Designing a nanobody against a phosphohexomutase C-terminal domain

An exposed β-strand edge poses a particular chemical problem: a partner has to satisfy its backbone hydrogen bonds while fitting side chains among greasy and charged neighbors. Here that edge belongs to an alpha-D-phosphohexomutase C-terminal domain-containing protein from Pseudomonas syringae, and the binder is a 126-residue nanobody.

Target sequence: MTDVTKFSIIEALEKDAQWGDAKLTTIDGVRVDYPKGWGLVRASNTTPVLVLRFEAETQAELERIQGVFHAELKKVAPDLDLPF

Starting nanobody: QVQLVESGGGLVQPGGSLRLSCAASGSDFSIYAMGWYRQAPGKQRELVAHITSDGITGYADSVKGRFTISRDNAKNTVYLQMNSLKPEDTAVYYCNEFLMDIYGGIITYIVRLSSWGQGTQVTVSS

Modelled complex:
């Protein structure tokens, strides 16, 4: 995966991903806010990495949000190997 | 630049055991979480087990109770003990590093977009 690919992943998520009933913020990557948790993915400007962050009120909601991000990332980057 | 060398694969019968090793160099092993992944023919690479820098482990449901991940920071090595092997465990197995932190209830992952070894083949067949 190249540096172009990391920004292409973010761009594709902004255009095509389906997050459900959530508030989107796309200034620096994609932040998705649900009533009881949130997720974020952004591309680093200086290294070939993605940064992901998650928080939720319960473990079950945390796992749900992570699952949504996993599924949407795999749609746009099937070769991306996620540690969640 | 990290270099990853997987070893310990082979041909075993169903119910058998193998112990995989992954030697890492070119990075500060002690700060990284490590994952074992596998890729069966025609399938995407999937995470099967991970271990944090401080030893917290997690497993895919398909391998829970059968596989054990461990690490030896002095040897820059991560291991996967695979017991009760099944034909569906047949795959090339890879290790890789990632960063994972949990602070204040927030989980952070930093995922590198390239840096894979050659892998080690595991074949479970009668």
């Amino acid at each position: 995966m190249t540096d172009v690919t990391k920004f292409s992943i973010i761009e594709a998520l902004e255009k095509d991903a389906q997050w459900g009933d959530a508030k989107l913020t796309t200034i620096d990557g994609v932040r998705v806010d649900y009533p009881k948790g949130w997720g974020l993915v952004r591309a680093s400007n200086t290294t070939p990495v993605l940064v992901l962050r998650f928080e939720a009120e319960t473990q079950a909601e945390l796992e749900r949000i992570q699952g949504v991000f996993h599924a949407e990332l795999k749609k746009v980057a099937p070769d991306l190997d996620l540690p969640f | 630049q990290v270099q990853l060398v997987e070893s310990g694969g082979g041909l075993v019968q169903p119910g058998g055991s193998l112990r995989l090793s992954c030697a890492a160099s070119g990075s500060d092993f002690s700060i990284y979480a490590m994952g074992w992944y596998r890729q069966a023919p025609g399938k995407q690479r999937e995470l099967v087990a991970h271990i944090t820098s401080d030893g917290i482990t997690g497993y895919a449901d398909s391998v829970k109770g059968r596989f054990t991940i461990s690490r030896d920071n002095a040897k820059n090595t991560v291991y996967l003990q695979m017991n009760s092997l099944k034909p569906e465990d047949t795959a090339v197995y890879y290790c890789n590093e990632f960063l994972m932190d949990i602070y204040g209830g927030i989980i952070t992952y930093i995922v590198r977009l390239s840096s894979w070894g050659q892998g080690t083949q595991v074949t479970v067949s009668s």

Numbering runs sequentially along each chain and follows no antibody scheme. All the structures and binding changes described here come from computational predictions, and none is measured.

In the starting model, the binder's CDR3 lies along the target strand from Leu50 to Phe54, while its framework meets the target's tail around Pro78, Asp81 and Pro83. Each step makes one swap in the current lead, the best design so far.

Step 1. T108K gives a much weaker predicted hit than the starting design. The binder's Thr108 sits in the middle of the paired CDR3 stretch, against the target's Arg53, and with lysine there no reliable pose emerges. A likely reason is that the swap puts a positive charge beside that arginine while removing a β-branched residue well suited to a strand.

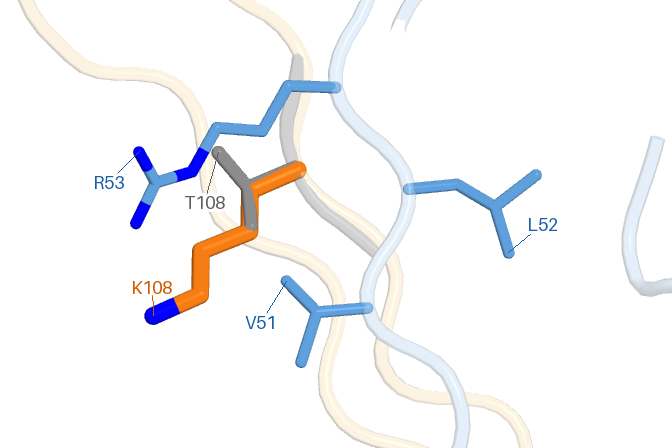
T108K beside target Val51, Leu52 and Arg53, with the old side chain in gray, the new one in orange and the target's residues in blue. The close-ups each come from a single predicted structure, whose polar contacts are dashed; the text goes by what most predictions agree on, which may be fewer bonds.

Step 2. For I106V, the computed effect on binding is neutral. The binder's Ile106, in CDR3, rests against the target's Trp38, Arg53 and Glu55, and valine reaches the same residues. The extra carbon of isoleucine seems dispensable, but with nothing gained the starting design remains the lead.

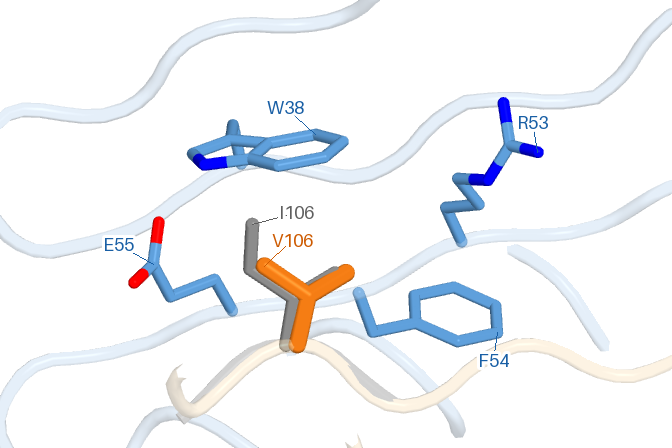
I106V with target Trp38, Arg53, Phe54 and Glu55.

Step 3. L113K is predicted to enhance affinity, and it becomes the current lead. Near the end of CDR3, Leu113 lies against the target's Lys6, Pro48, Val49 and Leu50 and makes a backbone hydrogen bond to Pro48. Lysine trades all of this for contact with Met1. Elsewhere the binder's Ile110 picks up Val51 and its Val111 picks up Leu80, while its Gln44 and Arg45 lose their packing against Pro78 and Asp81, respectively. The benefit may come from the loop settling differently along the strand more than from the lysine's own contact.

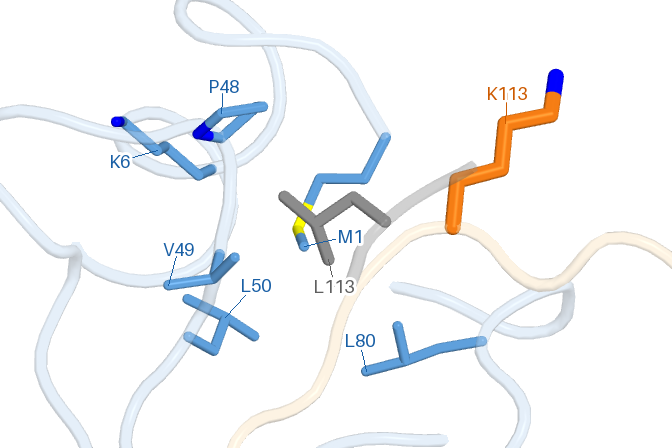
L113K with target Met1, Lys6, Pro48, Val49, Leu50 and Leu80.

Step 4. The predicted call on G105Y is far worse. The binder's Gly105, just ahead of the paired stretch, only grazes the target's Phe54 and Glu55, and the tyrosine variant has no dependable docked arrangement. The ring may have no room there, or the loop may need a backbone conformation that glycine adopts most easily.

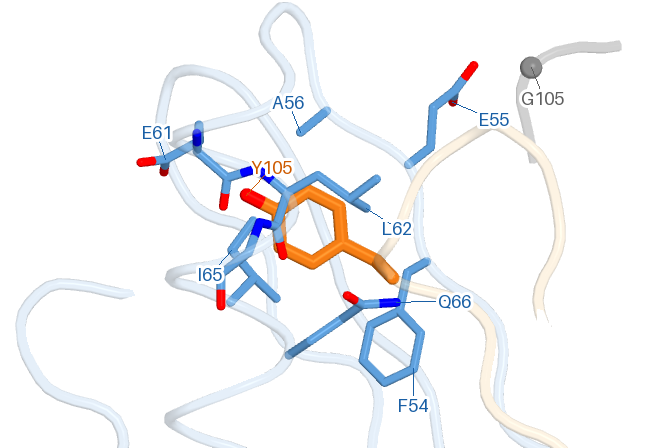
G105Y, with the variant laid onto the earlier design's pose, near target Phe54, Glu55, Ala56, Leu62 and Gln66.

Step 5. In the S114H variant, the binder's modelled hold on the target is essentially unchanged. Ser114, at the end of CDR3, just brushes the target's Asp81, and histidine makes no lasting contact. There is apparently little to lose in that touch, and the lead keeps its serine.

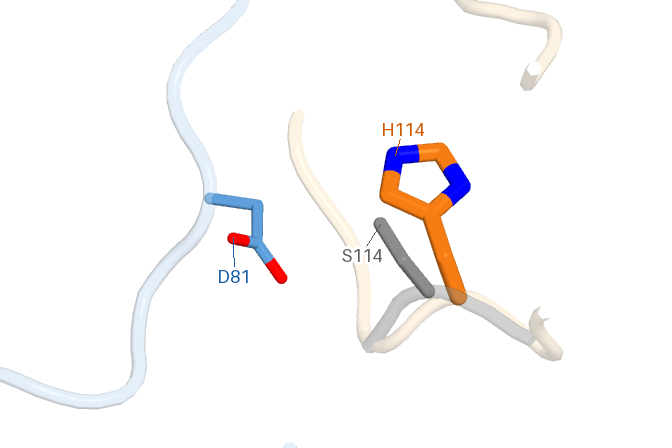
S114H near target Asp81.

Step 6. The binder with I107F is a far weaker predicted hit than the current lead. Its Ile107 pairs backbone to backbone with the target's Phe54 and leans its side chain on Leu62, in the neighboring helix. With phenylalanine, the complex cannot be placed with confidence. A rigid ring is probably too bulky to sit against the helix while the backbone stays paired.

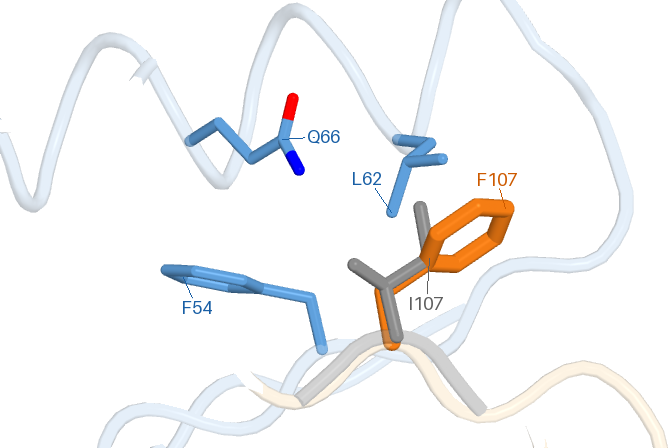
I107F with target Phe54, Leu62 and Gln66.

Step 7. S114K has a strongly unfavorable computed effect on binding. One might expect lysine to turn the binder's faint touch on the target's Asp81 into a salt bridge, but it forms no stable contact. Histidine also makes none and is tolerated, so the contacts do not explain this loss.

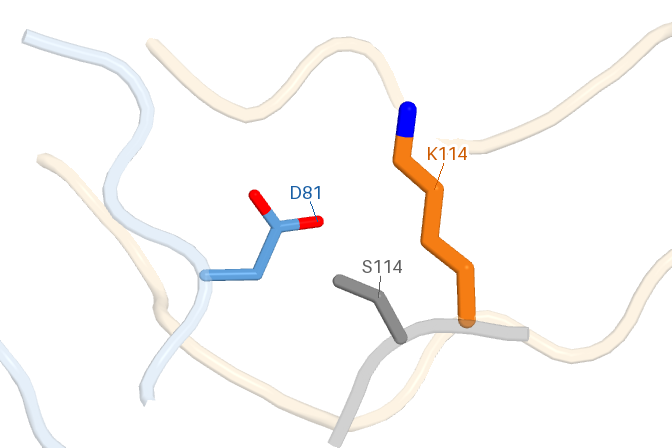
S114K near target Asp81.

Step 8. G58K is predicted to improve affinity over the current lead, and it is carried forward. Gly58, in the binder's CDR2, has no regular contact with the target, whereas lysine just reaches Gln66 and Phe84. The binder's His50 also gains a hydrogen bond to the backbone of the target's Pro83. The longer side chain plausibly helps draw CDR2 against the tail, and its charge may suit the acidic surroundings.

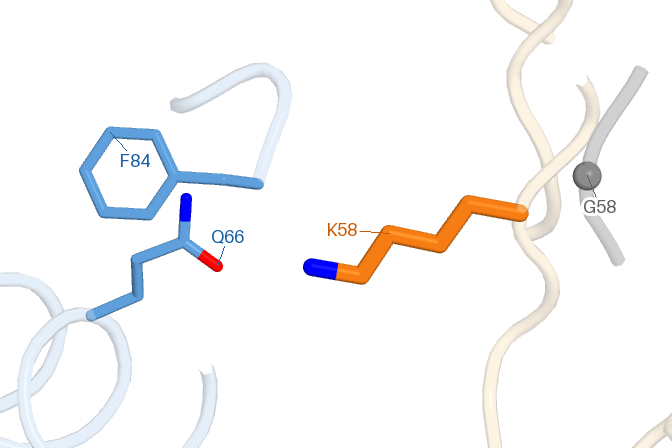
G58K with target Gln66 and Phe84.

Step 9. For Y103I the predicted call is better, and this swap joins the lead. Neither tyrosine nor isoleucine at this CDR3 position stays in touch with the target. The only gain is elsewhere, a hydrogen bond from the binder's framework Gln44 to the backbone of the target's Pro78. An indirect effect on the loop's shape is possible, but the local contacts offer no explanation.

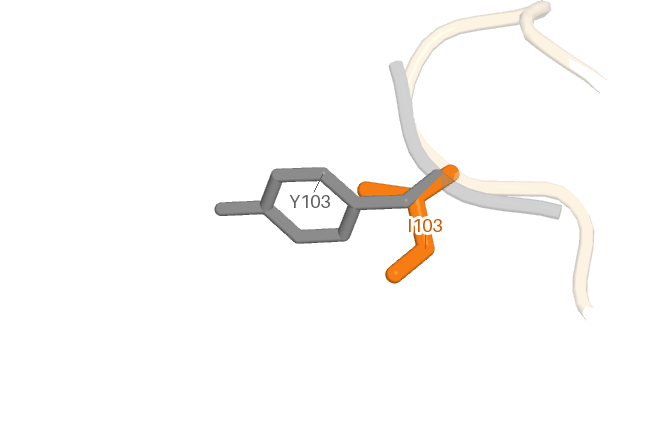
Y103I, with no target residue close enough to be drawn.

Step 10. With Y109K, the binder's hold is predicted to be much weaker. Its Tyr109 pairs with the backbone of the target's Leu52, sets its ring against Phe54, Pro83 and Phe84, and hydrogen bonds to Gln66, so it links strand, helix and tail. The lysine variant yields no trustworthy pose, presumably because a flexible, charged chain cannot replace a ring in this largely hydrophobic setting.

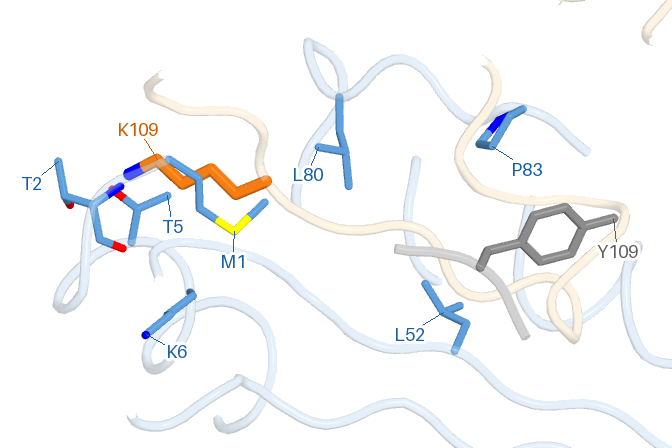
Y109K, with the variant laid onto the earlier design's pose, near target Met1, Lys6, Leu52, Leu80 and Pro83.

Step 11. R112L makes a weaker predicted hit than the current lead. Leucine at this CDR3 position lies against the target's Val49, just as arginine does, and the losses appear elsewhere. The binder's Thr108 gives up a hydrogen bond to Arg53, its Val111 leaves Leu80, and its Lys58, which in the lead now rests on Phe84, comes away. Having a hydrophobic neighbor does not seem to make a hydrophobic residue the better choice here.

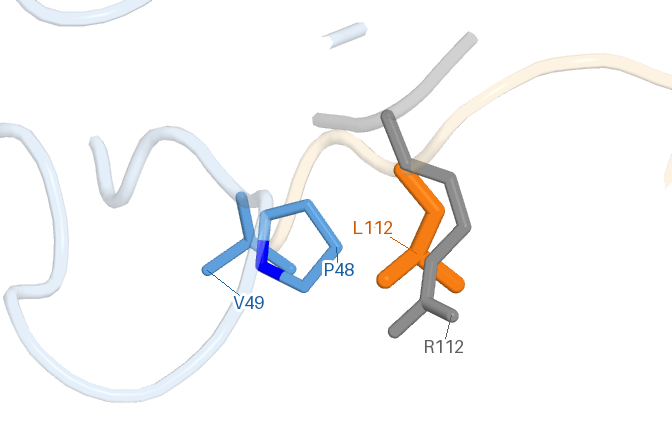
R112L with target Pro48 and Val49.

Step 12. The modelled effect of F98M on binding is sharply unfavorable. Phe98, at the base of the binder's CDR3, lies on the target's Pro83, and methionine does not keep that contact. The framework loosens too, with Gln44 losing its hydrogen bond to Pro78, Arg45 its salt bridge to Asp81 and Leu47 its contact with Pro83. Aromatic rings stack well on proline, and this one may hold the tail in place for its neighbors.

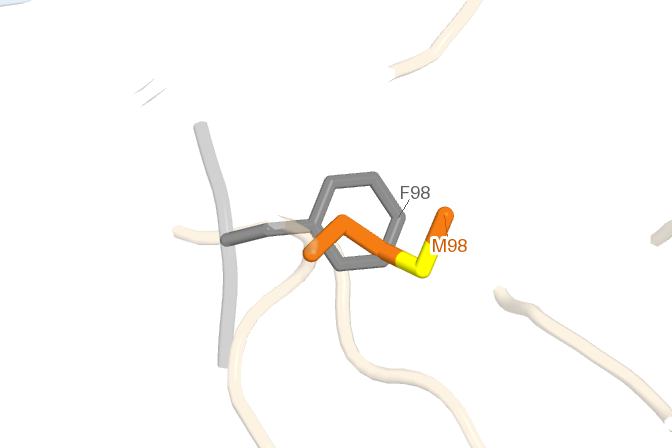
F98M, with the old binder laid onto the new pose and no target residue close enough to be drawn.

Step 13. H50D is expected to reduce affinity greatly. His50, in the binder's CDR2, hydrogen bonds to the backbone of the target's Pro83, which aspartate only skims. Also lost are the binder's Gln44 bond to Pro78, its Lys58 contact with Phe84 and its Tyr109 bond to Gln66. Proline's backbone offers only a carbonyl, so it needs a donor, which histidine can supply and a charged carboxylate cannot.

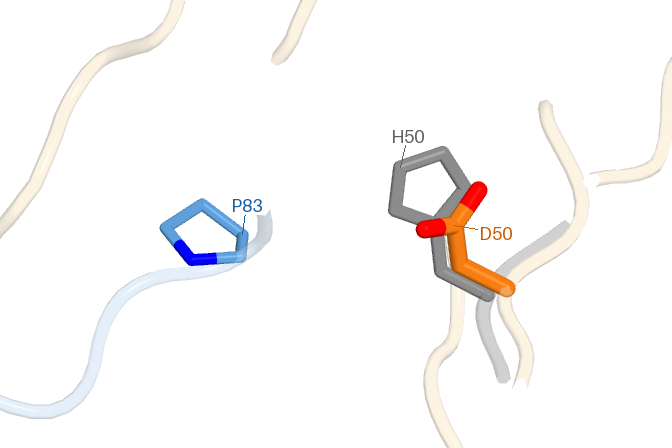
H50D near target Pro83.

Step 14. V111N is called far worse in the prediction. The binder's Val111 pairs with the backbone of the target's Leu50 and nestles among Leu52, Leu80, Leu82 and Pro83. Asparagine keeps the pairing and adds a hydrogen bond to the backbone of Asp81, but loses all of that packing. The binder's Lys58 and Ile110 also slip off Phe84 and Val51, respectively. A new polar bond appears to be poor compensation for leaving a hydrophobic pocket unfilled.

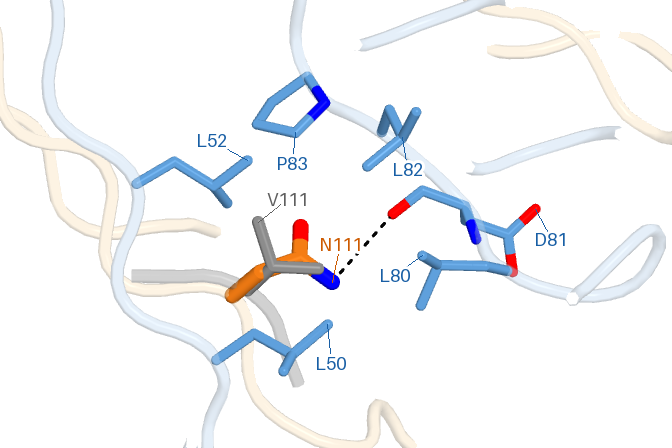
V111N among target Leu50, Leu52, Leu80, Asp81, Leu82 and Pro83.

Step 15. In the R112V variant, the computed hold on the target is much weaker. The binder's valine still touches the target's Val49, so the contacts do not account for the drop. Like leucine, it removes the positive charge, and it is shorter still, so either charge or reach could matter.

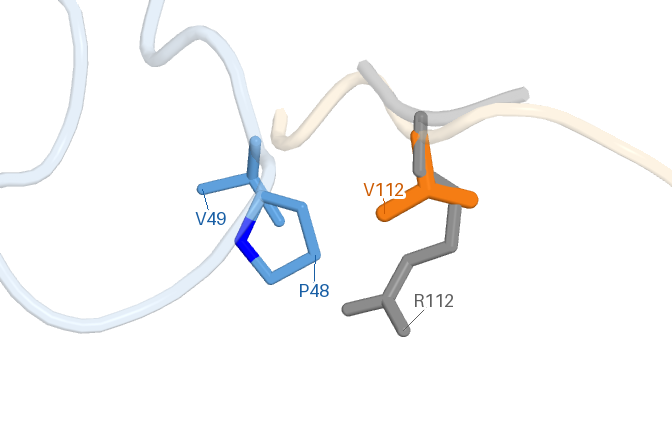
R112V with target Pro48 and Val49.

Step 16. H50E gives a far weaker predicted hit than the current lead. Like aspartate, glutamate loses the hydrogen bond to the target's Pro83 and only grazes that residue, and the binder's Gln44, Lys58 and Tyr109 lose the same contacts as in step 13. Extra length does not help, which points to the carboxylate itself: it cannot donate the bond and may be repelled by the acidic tail.

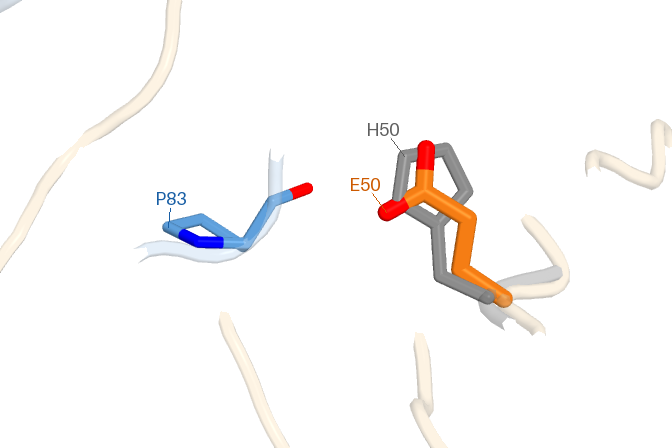
H50E near target Pro83.

Step 17. K58I has a strongly unfavorable predicted effect. The binder's Lys58 lies against the target's Phe84, while isoleucine finds no consistent partner. The framework also loses its Gln44 bond to Pro78 and its Leu47 contact with Pro83. Since glycine makes no contact here either, the position seems to reward lysine's reach, and perhaps its charge, more than hydrophobicity.

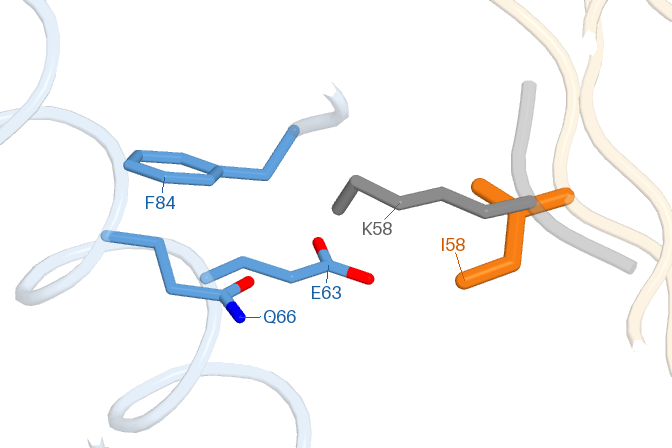
K58I with target Glu63, Gln66 and Phe84.

Step 18. R112K is predicted to preserve affinity, and the lead keeps its arginine. The binder's lysine rests on the target's Val49, as every residue tried here does. Because lysine is tolerated while leucine and valine are not, a long, positively charged side chain seems to be what counts, although no salt bridge appears to explain why.

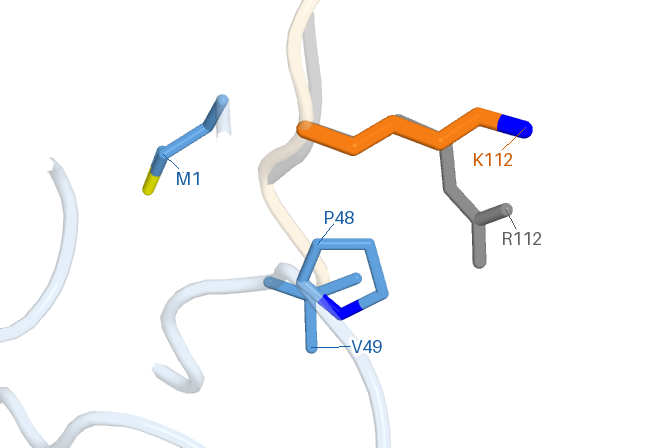
R112K with target Met1, Pro48 and Val49.

The best design overall carries G58K/Y103I/L113K. It is predicted to bind far better than the starting nanobody, and its interface is modelled with confidence.

Final nanobody: QVQLVESGGGLVQPGGSLRLSCAASGSDFSIYAMGWYRQAPGKQRELVAHITSDGITKYADSVKGRFTISRDNAKNTVYLQMNSLKPEDTAVYYCNEFLMDIIGGIITYIVRKSSWGQGTQVTVSS

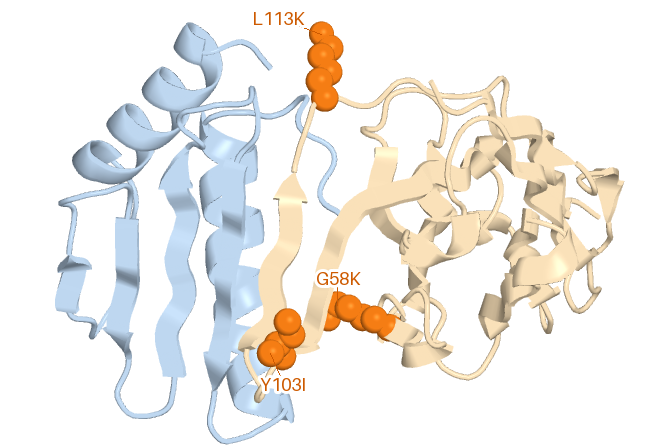
The whole final complex, with the target in pale blue, the binder in pale orange and the side chains that differ from the start as orange spheres.

Against this target, the predictions favor a CDR3 that pairs with the exposed strand through the backbones of Ile107, Tyr109 and Val111. Their side chains each have a preference: a branched aliphatic at 107 against the target's Leu62, tyrosine at 109 between strand, helix and tail, and a compact hydrophobe at 111 among the target's leucines. Threonine suits binder position 108, beside the target's Arg53, and either isoleucine or valine serves at 106.

The predictions also favor a firm grip on the target's tail. On the binder, that means an aromatic ring at 98 and a hydrogen bond donor at 50 for Pro83, and lysine at 58 for Phe84, with Gln44, Arg45, Leu47 and Trp116 contributing from the framework. Arginine or lysine at 112, lysine at 113 and isoleucine at 103 are favored as well, though their own contacts say little about why.

The changes to avoid, on these predictions, are aromatic bulk at binder positions 105 and 107, lysine at 108, 109 or 114, acids at 50, a polar residue at 111, methionine at 98 and shorter aliphatic side chains at 58 or 112.